Q: A tyrosine near the end of the target chain meets a leucine from the nanobody's CDR3 loop. The target is YhhX, a putative bacterial oxidoreductase.

Target sequence: MLTIAYIGNGKSANRYHLPFSLKLKDKIKVKTIYSRTKTTAWKRIEGVHYTTDINDIYNDPEIQLVVVSTPSSLHFQIGKAVLEHGKNALIEKPFTETYQEAKELFDLAKSKGLLVQCYQNRRYNSDF

Starting nanobody: QVQLQESGGGLVQAGGSLRLSCTASGRTGGILYMGWFRQAPGKDREFVAAISWIVGSTDNAGSVKGRFTISRDNAKNTVYLQMNSLKPEDTAVYYCAAVSLSEDDPLEPEVYWGQGTQVTVSS

In silico complex, binder last:
């Protein structure tokens, strides 16, 4: 079971149904979604805890992975905090604003035996 | 999109071993899990093994537990299936699968499939 939390003001839409893949999807649990303010931008999923208190993510030992979908100016700060709390991170492109910030995140993750990676959503036209 | 390329299939005698590889390309940064399914002629596709891309934990179907080992190499975007003590009933097309964050909806992971590799175990 991979238990995931989300940090950000993202949007979501239900696009596809994949019935023969259920065995793989059953290994993934979305537990907590954080946003800075109350919002209706995230779809409501039964059983998911929606919060404006980021410590509901940082202090939850069940959460193994945090998906960061905040404005890019916050990626380094939040990514660093996620790794410092012992959690893996997937950070929406652009990964960080500078090369030095990216290097710091990768070095920190390596030192803690954690993974940090960049992922791309549809709205970006180019890679950093 | 994630593209998956399997290799390592072939013909082997019962009791033998094979190692399957599956390399992911494209938008691989969102991969959460990778795994293997198989389909014998006239049968439904069935789960074989999966590995968490993020934490490295594994899960095996009961029929292959103790004989098959799944592993990963994150730097090469590759998952492996080491198949030992092969039996004729392991004969199937083996499909690599990946579960990845969607480009459009991060709350709805998508599944991507390889084209499959044939494994034939002779008695």
């Amino acid at each position: 079971m991979l238990t995931i939390a989300y940090i950000g003001n993202g949007k979501s839409a239900n696009r596809y149904h994949l019935p023969f893949s259920l065995k793989l999807k059953d290994k993934i649990k979305v537990k907590t979604i954080y946003s800075r303010t109350k919002t209706t931008a995230w779809k409501r999923i039964e059983g998911v805890h929606y919060t404006t208190d980021i410590n509901d993510i940082y202090n939850d030992p069940e959460i193994q992975l945090v998906v960061v979908s905040t404005p890019s100016s916050l990626h380094f700060q939040i990514g660093k905090a996620v790794l410092e709390h012992g959690k893996n991170a997937l950070i929406e492109k652009p990964f960080t604003e500078t090369y030095q910030e990216a290097k710091e995140l990768f070095d920190l993750a390596k030192s803690k035996g954690l993974l940090v990676q960049c992922y791309q959503n549809r709205r970006y036209n180019s890679d950093f | 999109q994630v593209q998956l390329q399997e290799s390592g299939g072939g013909l082997v005698q019962a009791g033998g071993s094979l190692r399957l590889s599956c390399t992911a390309s494209g938008r691989t940064g969102g991969i959460l899990y990778m795994g293997w399914f198989r389909q014998a002629p006239g049968k439904d596709r069935e789960f074989v093994a999966a590995i968490s891309w993020i934490v490295g934990s594994t899960d095996n179907a009961g029929s292959v537990k103790g004989r098959f080992t799944i592993s990963r190499d994150n730097a090469k975007n590759t998952v492996y299936l080491q198949m030992n003590s092969l039996k004729p009933e392991d004969t199937a097309v083996y499909y690599c699968a990946a579960v990845s964050l969607s480009e459009d909806d991060p709350l709805e992971p998508e599944v991507y499939w390889g084209q499959g590799t044939q494994v034939t175990v002779s008695s």

How should I read the variants?

A: Every structure and outcome here is computed by a predictive model, and none is measured. That pair is target Tyr119 and binder Leu101, numbered sequentially along each chain rather than by an antibody scheme. Substitutions are always in the binder, and each variant is compared with its parent, the best design so far.

Q: What does R27G+L32Q do in CDR1?

A: It is predicted to bind much more weakly. In the parent, Arg27 hydrogen-bonds to target Gln120, and Leu32 rests against target Leu2, Ile4 and Ile28. The variant cannot be placed reliably. A polar glutamine may suit that greasy patch poorly, but the two effects cannot be separated.

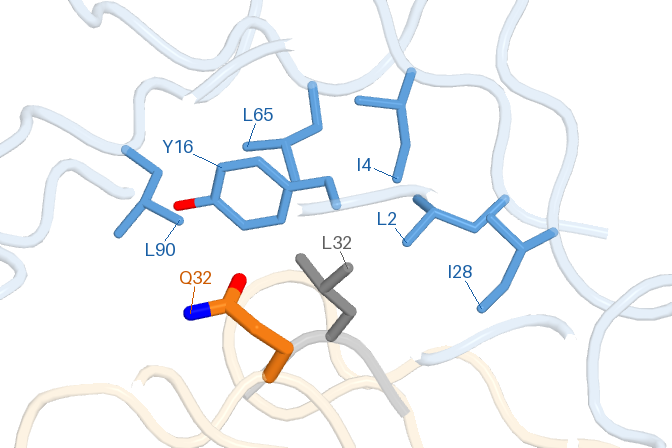
L32Q near target Leu2, Ile4 and Ile28, with the old side chain gray, the new one orange and target residues blue. Here and below, any dashes link polar atoms that lie close in one sampled model; some don't hold up in repeat predictions, and the text doesn't count them.

Q: And I54M+E108Q, in CDR2 and CDR3?

A: Predicted binding is essentially unchanged. Met54 keeps isoleucine's contacts with target Leu65 and Asn88, trading Leu2 for Leu90 and Leu115 through Gln117. Gln108 gives up a salt bridge to target Lys43 and lies against Ala13 and Tyr16.

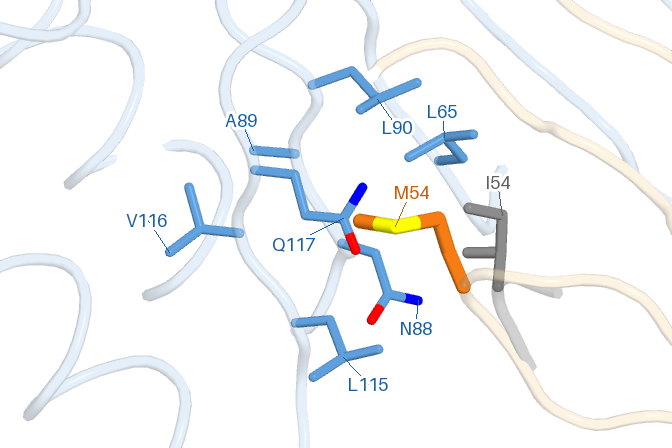
I54M among target Leu65, Asn88, Leu90 and Leu115.

Q: How does G29F+P109L, in CDR1 and CDR3, fare?

A: The modelled interaction gets weaker. Gly29's backbone hydrogen bond to target Gln117 gives way to phenylalanine packing against Gln117 and Gln120. Leu109 reaches target Leu18, whereas proline only grazes Lys25 and Ile28. The lost bond may outweigh the added packing.

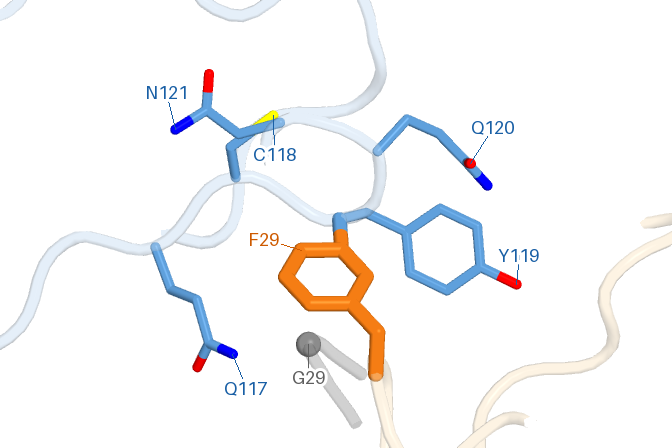
G29F beside target Gln117 and Gln120.

Q: What about W53Y+D104W, in CDR2 and CDR3?

A: It is expected to bind about equally well. Either ring at position 53 merely brushes target Leu115. Trp104 makes little contact and forfeits aspartate's salt bridges to target Arg15 and Arg122, suggesting that these are dispensable.

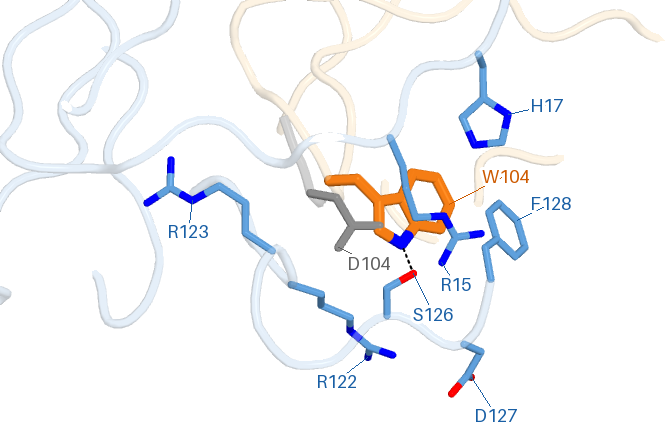
D104W near target Arg15, Arg122 and Arg123.

Q: What happens with L101M in CDR3?

A: Predicted binding is reduced. Leu101 nestles against target Val67, Leu90 and Tyr119, and its branched shape may fit there better than flexible methionine. The variant has no dependable modelled placement to confirm that.

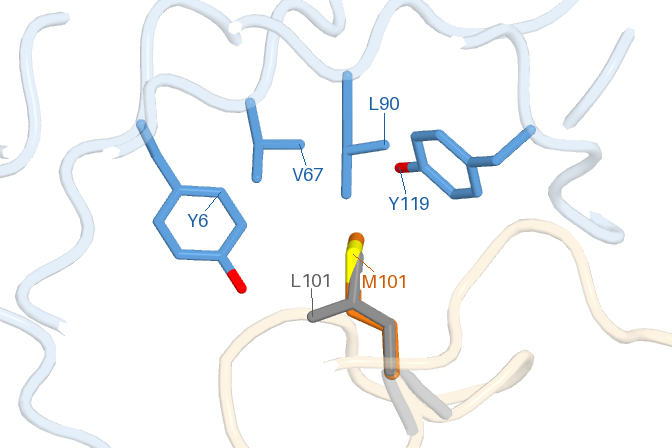
L101M with target Val67, Leu90 and Tyr119.

Q: And P109F, further along that loop?

A: It is predicted to bind more tightly, and becomes the parent. Where proline hardly reaches the target, phenylalanine packs against its Ile28 and Val30, plausibly covering exposed hydrophobic surface. Binder Tyr33 also gains a hydrogen bond to the backbone of target Lys27, though some packing elsewhere is lost.

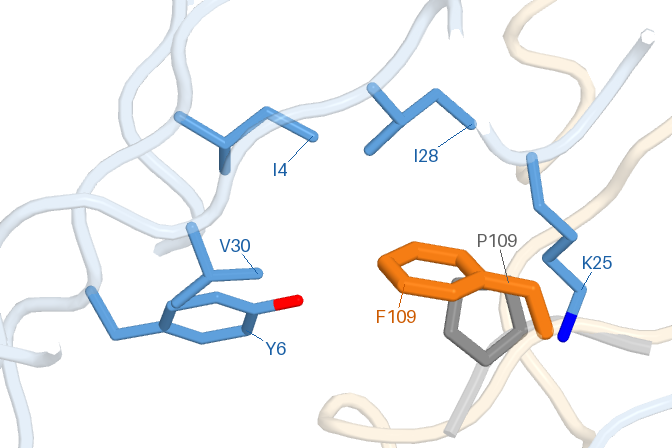
P109F near target Ile4, Ile28 and Val30.

Q: What does L107Y do, also in CDR3?

A: Predicted binding stays level. Tyrosine keeps leucine's contacts with target Tyr6 and Ile33 while exchanging Trp42, Lys43 and Ile45 for Ser12 and Ala13. A ring seems to be tolerated without adding anything.

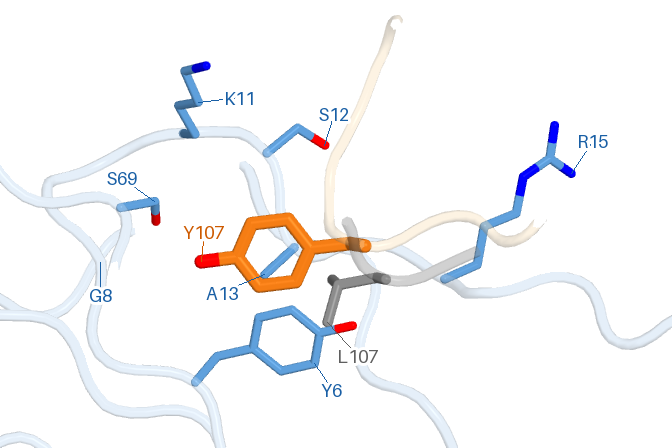
L107Y beside target Tyr6, Ser12 and Ala13.

Q: And with its neighbor changed too, as P106A+L107Y?

A: The modelled interaction is about as strong as the parent's. Ala106 loses proline's contact with target Trp42 but retains the backbone hydrogen bond to Tyr6 and packing against Tyr119. Tyr107 adds a hydrogen bond to target Ser69, with no net benefit.

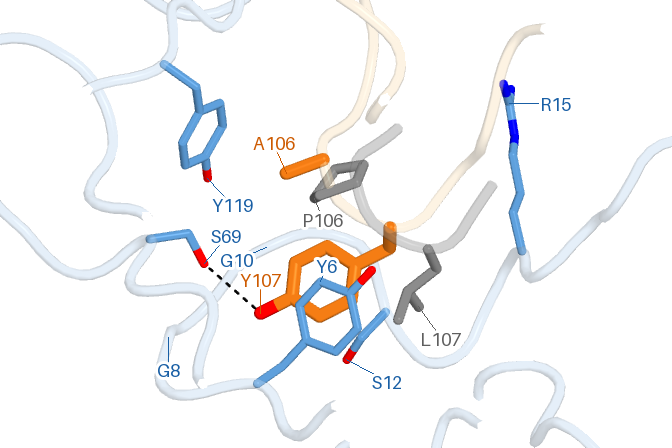
P106A+L107Y with target Tyr6, Ser69 and Tyr119.

Q: How about T28I+E108T, in CDR1 and CDR3?

A: Predicted binding is unchanged. Position 28 goes from no steady contact to skimming target Gln117. Thr108 loses the salt bridge to target Lys43 and only grazes Arg15, so that bridge again looks expendable.

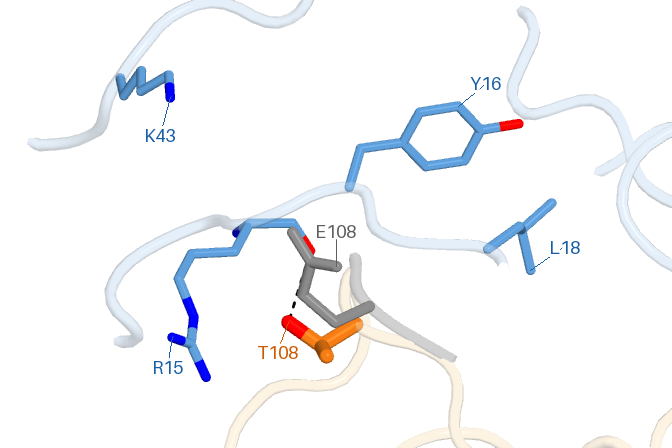
E108T near target Arg15 and Lys43.

Q: What comes of D105W+L107I in CDR3?

A: The pair is predicted to destabilize the complex greatly. In the parent, Asp105 hydrogen-bonds to target Ser12 and pairs with Lys43, while Leu107 sits among target Tyr6, Ile33, Trp42 and Ile45. Bulky tryptophan or isoleucine's different branching could disrupt this, but the variant's placement is too uncertain to tell.

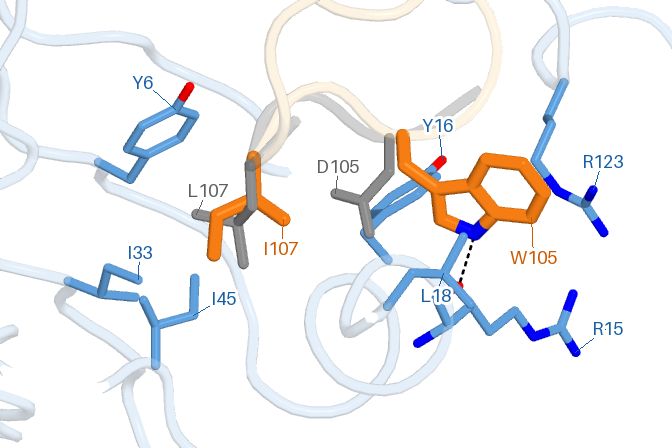
D105W+L107I with target Tyr6, Arg15, Ile33 and Ile45.

Q: And V99G+E108M, in the same loop?

A: This is expected to be a weaker binder. Glycine removes valine's packing against target Leu24, and Met108 swaps the bridge to target Lys43 for contact with Arg15. Since other variants lose that bridge harmlessly, the missing valine is the likelier cause, though it is not isolated.

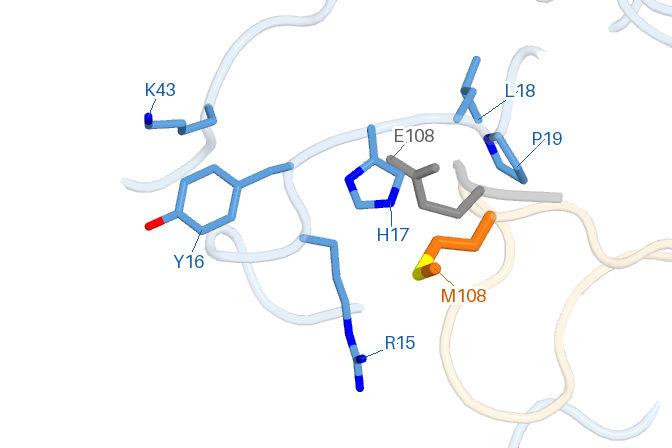
E108M near target Arg15 and Lys43.

Q: What does V55H do in CDR2?

A: It leaves predicted binding about the same. Histidine hydrogen-bonds to target Gln64, which valine only brushes, while binder Leu32 loses contact with target Ile28. The changes may offset each other.

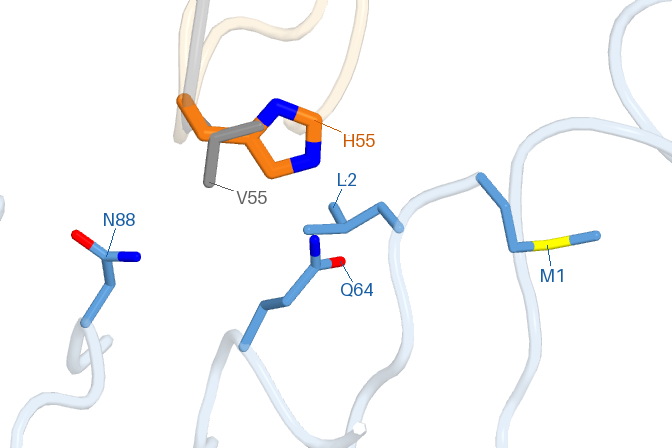
V55H beside target Leu2, Gln64 and Asn88.

Q: How does G30S+D59K, in CDR1 and CDR2, turn out?

A: It is predicted to bind more weakly. Ser30, like glycine, makes only glancing contact around target Tyr119. Lys59 still touches target Lys27, but a salt bridge becomes a meeting of positive charges, a plausible reason for the decline.

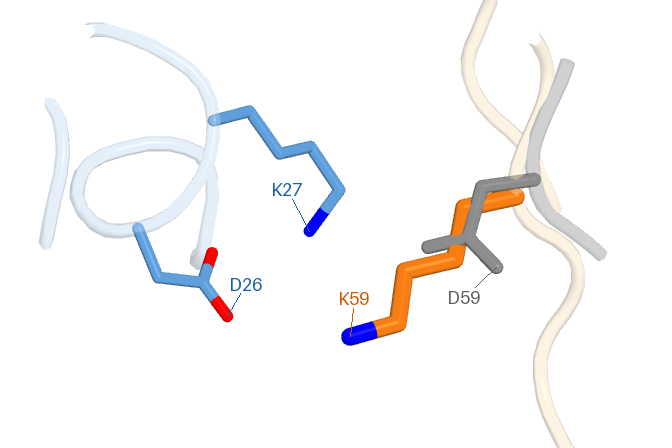
D59K with target Asp26 and Lys27.

Q: And A50R, also in CDR2?

A: The modelled interaction weakens. Alanine lies against target Lys27, whereas arginine forms a salt bridge with target Asp26. Binder Phe47 loses its packing against that lysine and binder Asp59 its bridge to it, so the new pairing apparently costs more than it brings.

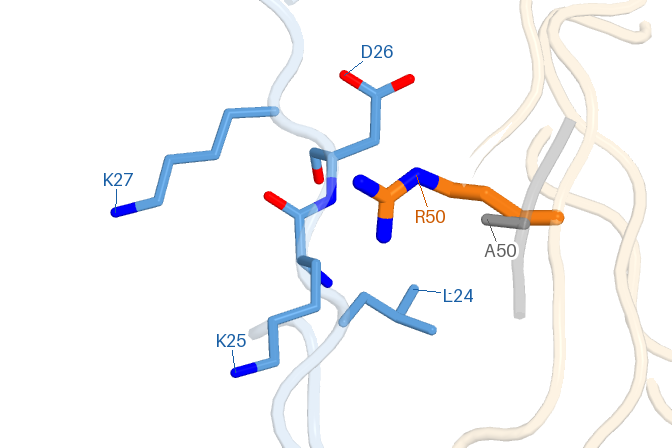
A50R beside target Asp26 and Lys27.

Q: What about G30L+D105E, in CDR1 and CDR3?

A: Predicted binding is reduced. The longer Glu105 leaves target Ser12 and Lys43 to pair with Arg123. Leu30 presses on target Tyr119, while binder Leu101 loses both that residue and target Val67. Either the shifted acid or competition for the tyrosine could be responsible.

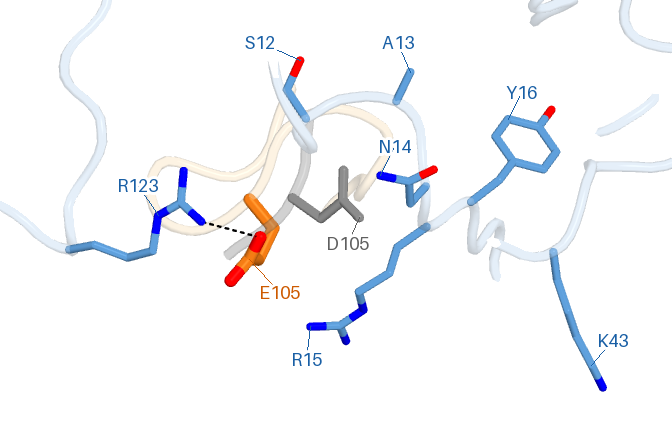
D105E among target Ser12, Lys43 and Arg123.

Q: What does G29M do in CDR1?

A: It is predicted to destabilize the complex. Methionine touches target Cys118, but the backbone hydrogen bond to Gln117 disappears, as does binder Tyr33's bond to target Lys27. Phenylalanine at 29 also loses the Gln117 bond, suggesting that bulk here hinders the backbone's approach.

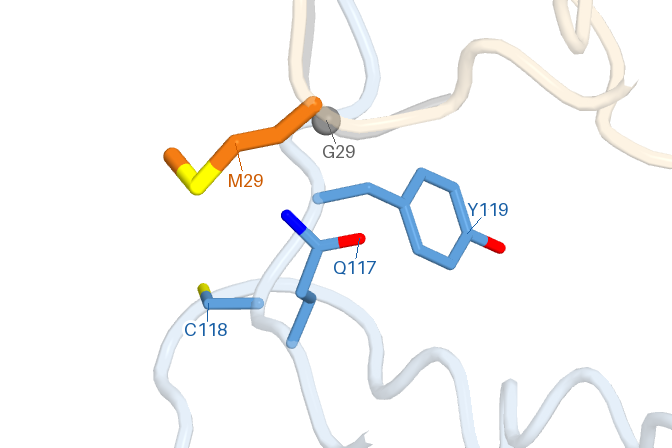
G29M beside target Gln117, Cys118 and Tyr119.

Q: And V55T+P106A, in CDR2 and CDR3?

A: Predicted binding is improved, and both join P109F in the parent. Thr55, like valine, lightly touches target Leu2 and Gln64. Ala106 keeps the bond to target Tyr6 and packing against Tyr119, but loses Trp42. These contacts do not explain the gain, and neither substitution can take sole credit.

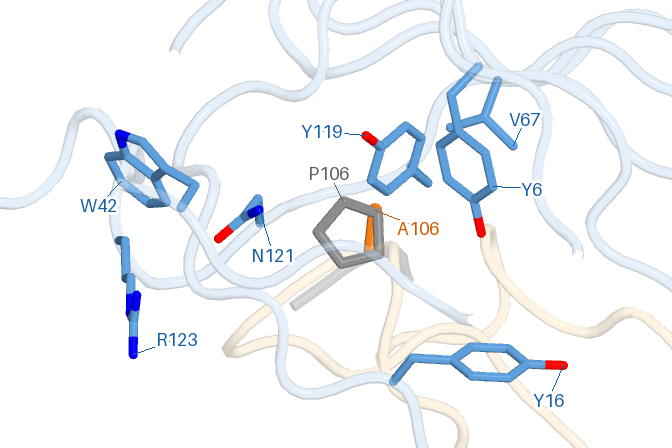
P106A with target Tyr6, Trp42 and Tyr119.

Q: How does W53V+E110I, in those same loops, fare?

A: It is expected to be a stronger binder, and both substitutions are kept. Position 53 just skims target Leu115 before and after, and neither residue at 110 has a steady partner, so the contacts offer no explanation.

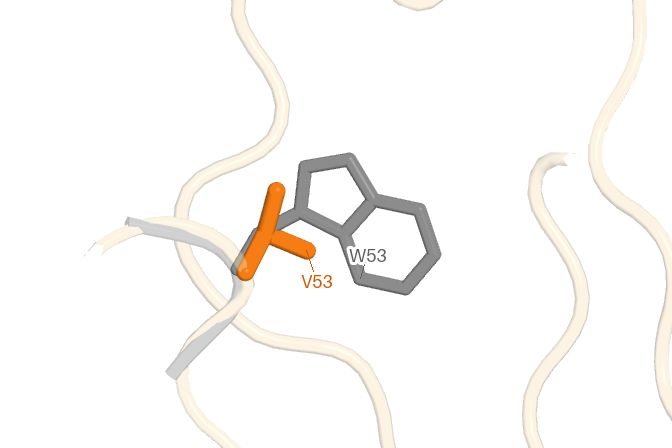
W53V, with no target residue close enough to be drawn.

Q: Which design comes out best overall?

A: The one carrying W53V+V55T+P106A+P109F+E110I. It is predicted to bind far more tightly than the starting nanobody, with a confidently modelled interface.

Its sequence: QVQLQESGGGLVQAGGSLRLSCTASGRTGGILYMGWFRQAPGKDREFVAAISVITGSTDNAGSVKGRFTISRDNAKNTVYLQMNSLKPEDTAVYYCAAVSLSEDDALEFIVYWGQGTQVTVSS

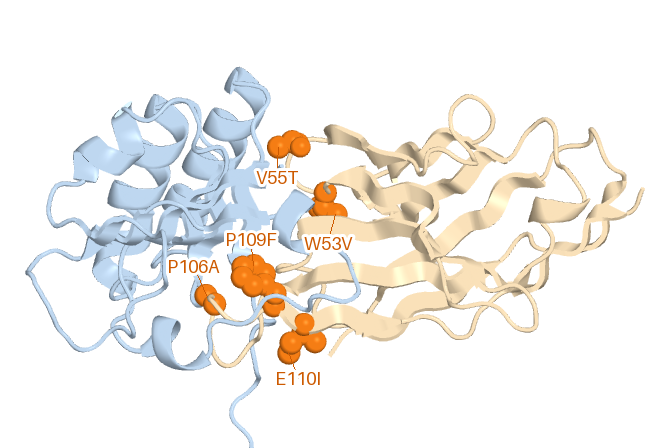
The whole final complex, with the target pale blue, the binder pale orange and side chains that differ from the start as orange spheres.

Q: So what does this target want from a binder?

A: The predictions favor a CDR3 that covers the target's hydrophobic surface. In the best design, Phe109 contacts target Ile4, Tyr16, Leu18, Ile28 and Val30, and it is the only gain traced to a single substitution. Leucine suits position 101, against target Val67 and Tyr119. Leucine or tyrosine serves at 107, against target Tyr6 and Ile33, and valine probably helps at 99. Binder Leu32, Tyr33 and Ile54 extend the nonpolar contact around target Leu2.

They also favor keeping certain polar contacts: glycine at 29 for the backbone bond to target Gln117, aspartate at 59 opposite target Lys27, and probably aspartate at 105 near target Ser12. Alanine at 106 preserves the backbone bond to target Tyr6 and is favored together with threonine at 55, as is valine at 53 with isoleucine at 110, for unclear reasons. The acids at 104 and 108 appear optional.

The predictions argue against bulk at 29, arginine at 50 and methionine at 101. Less certainly, since the evidence comes from pairs, they disfavor a positive charge at 59, larger residues at 105, and loss of the hydrophobic side chains at 32 or 99.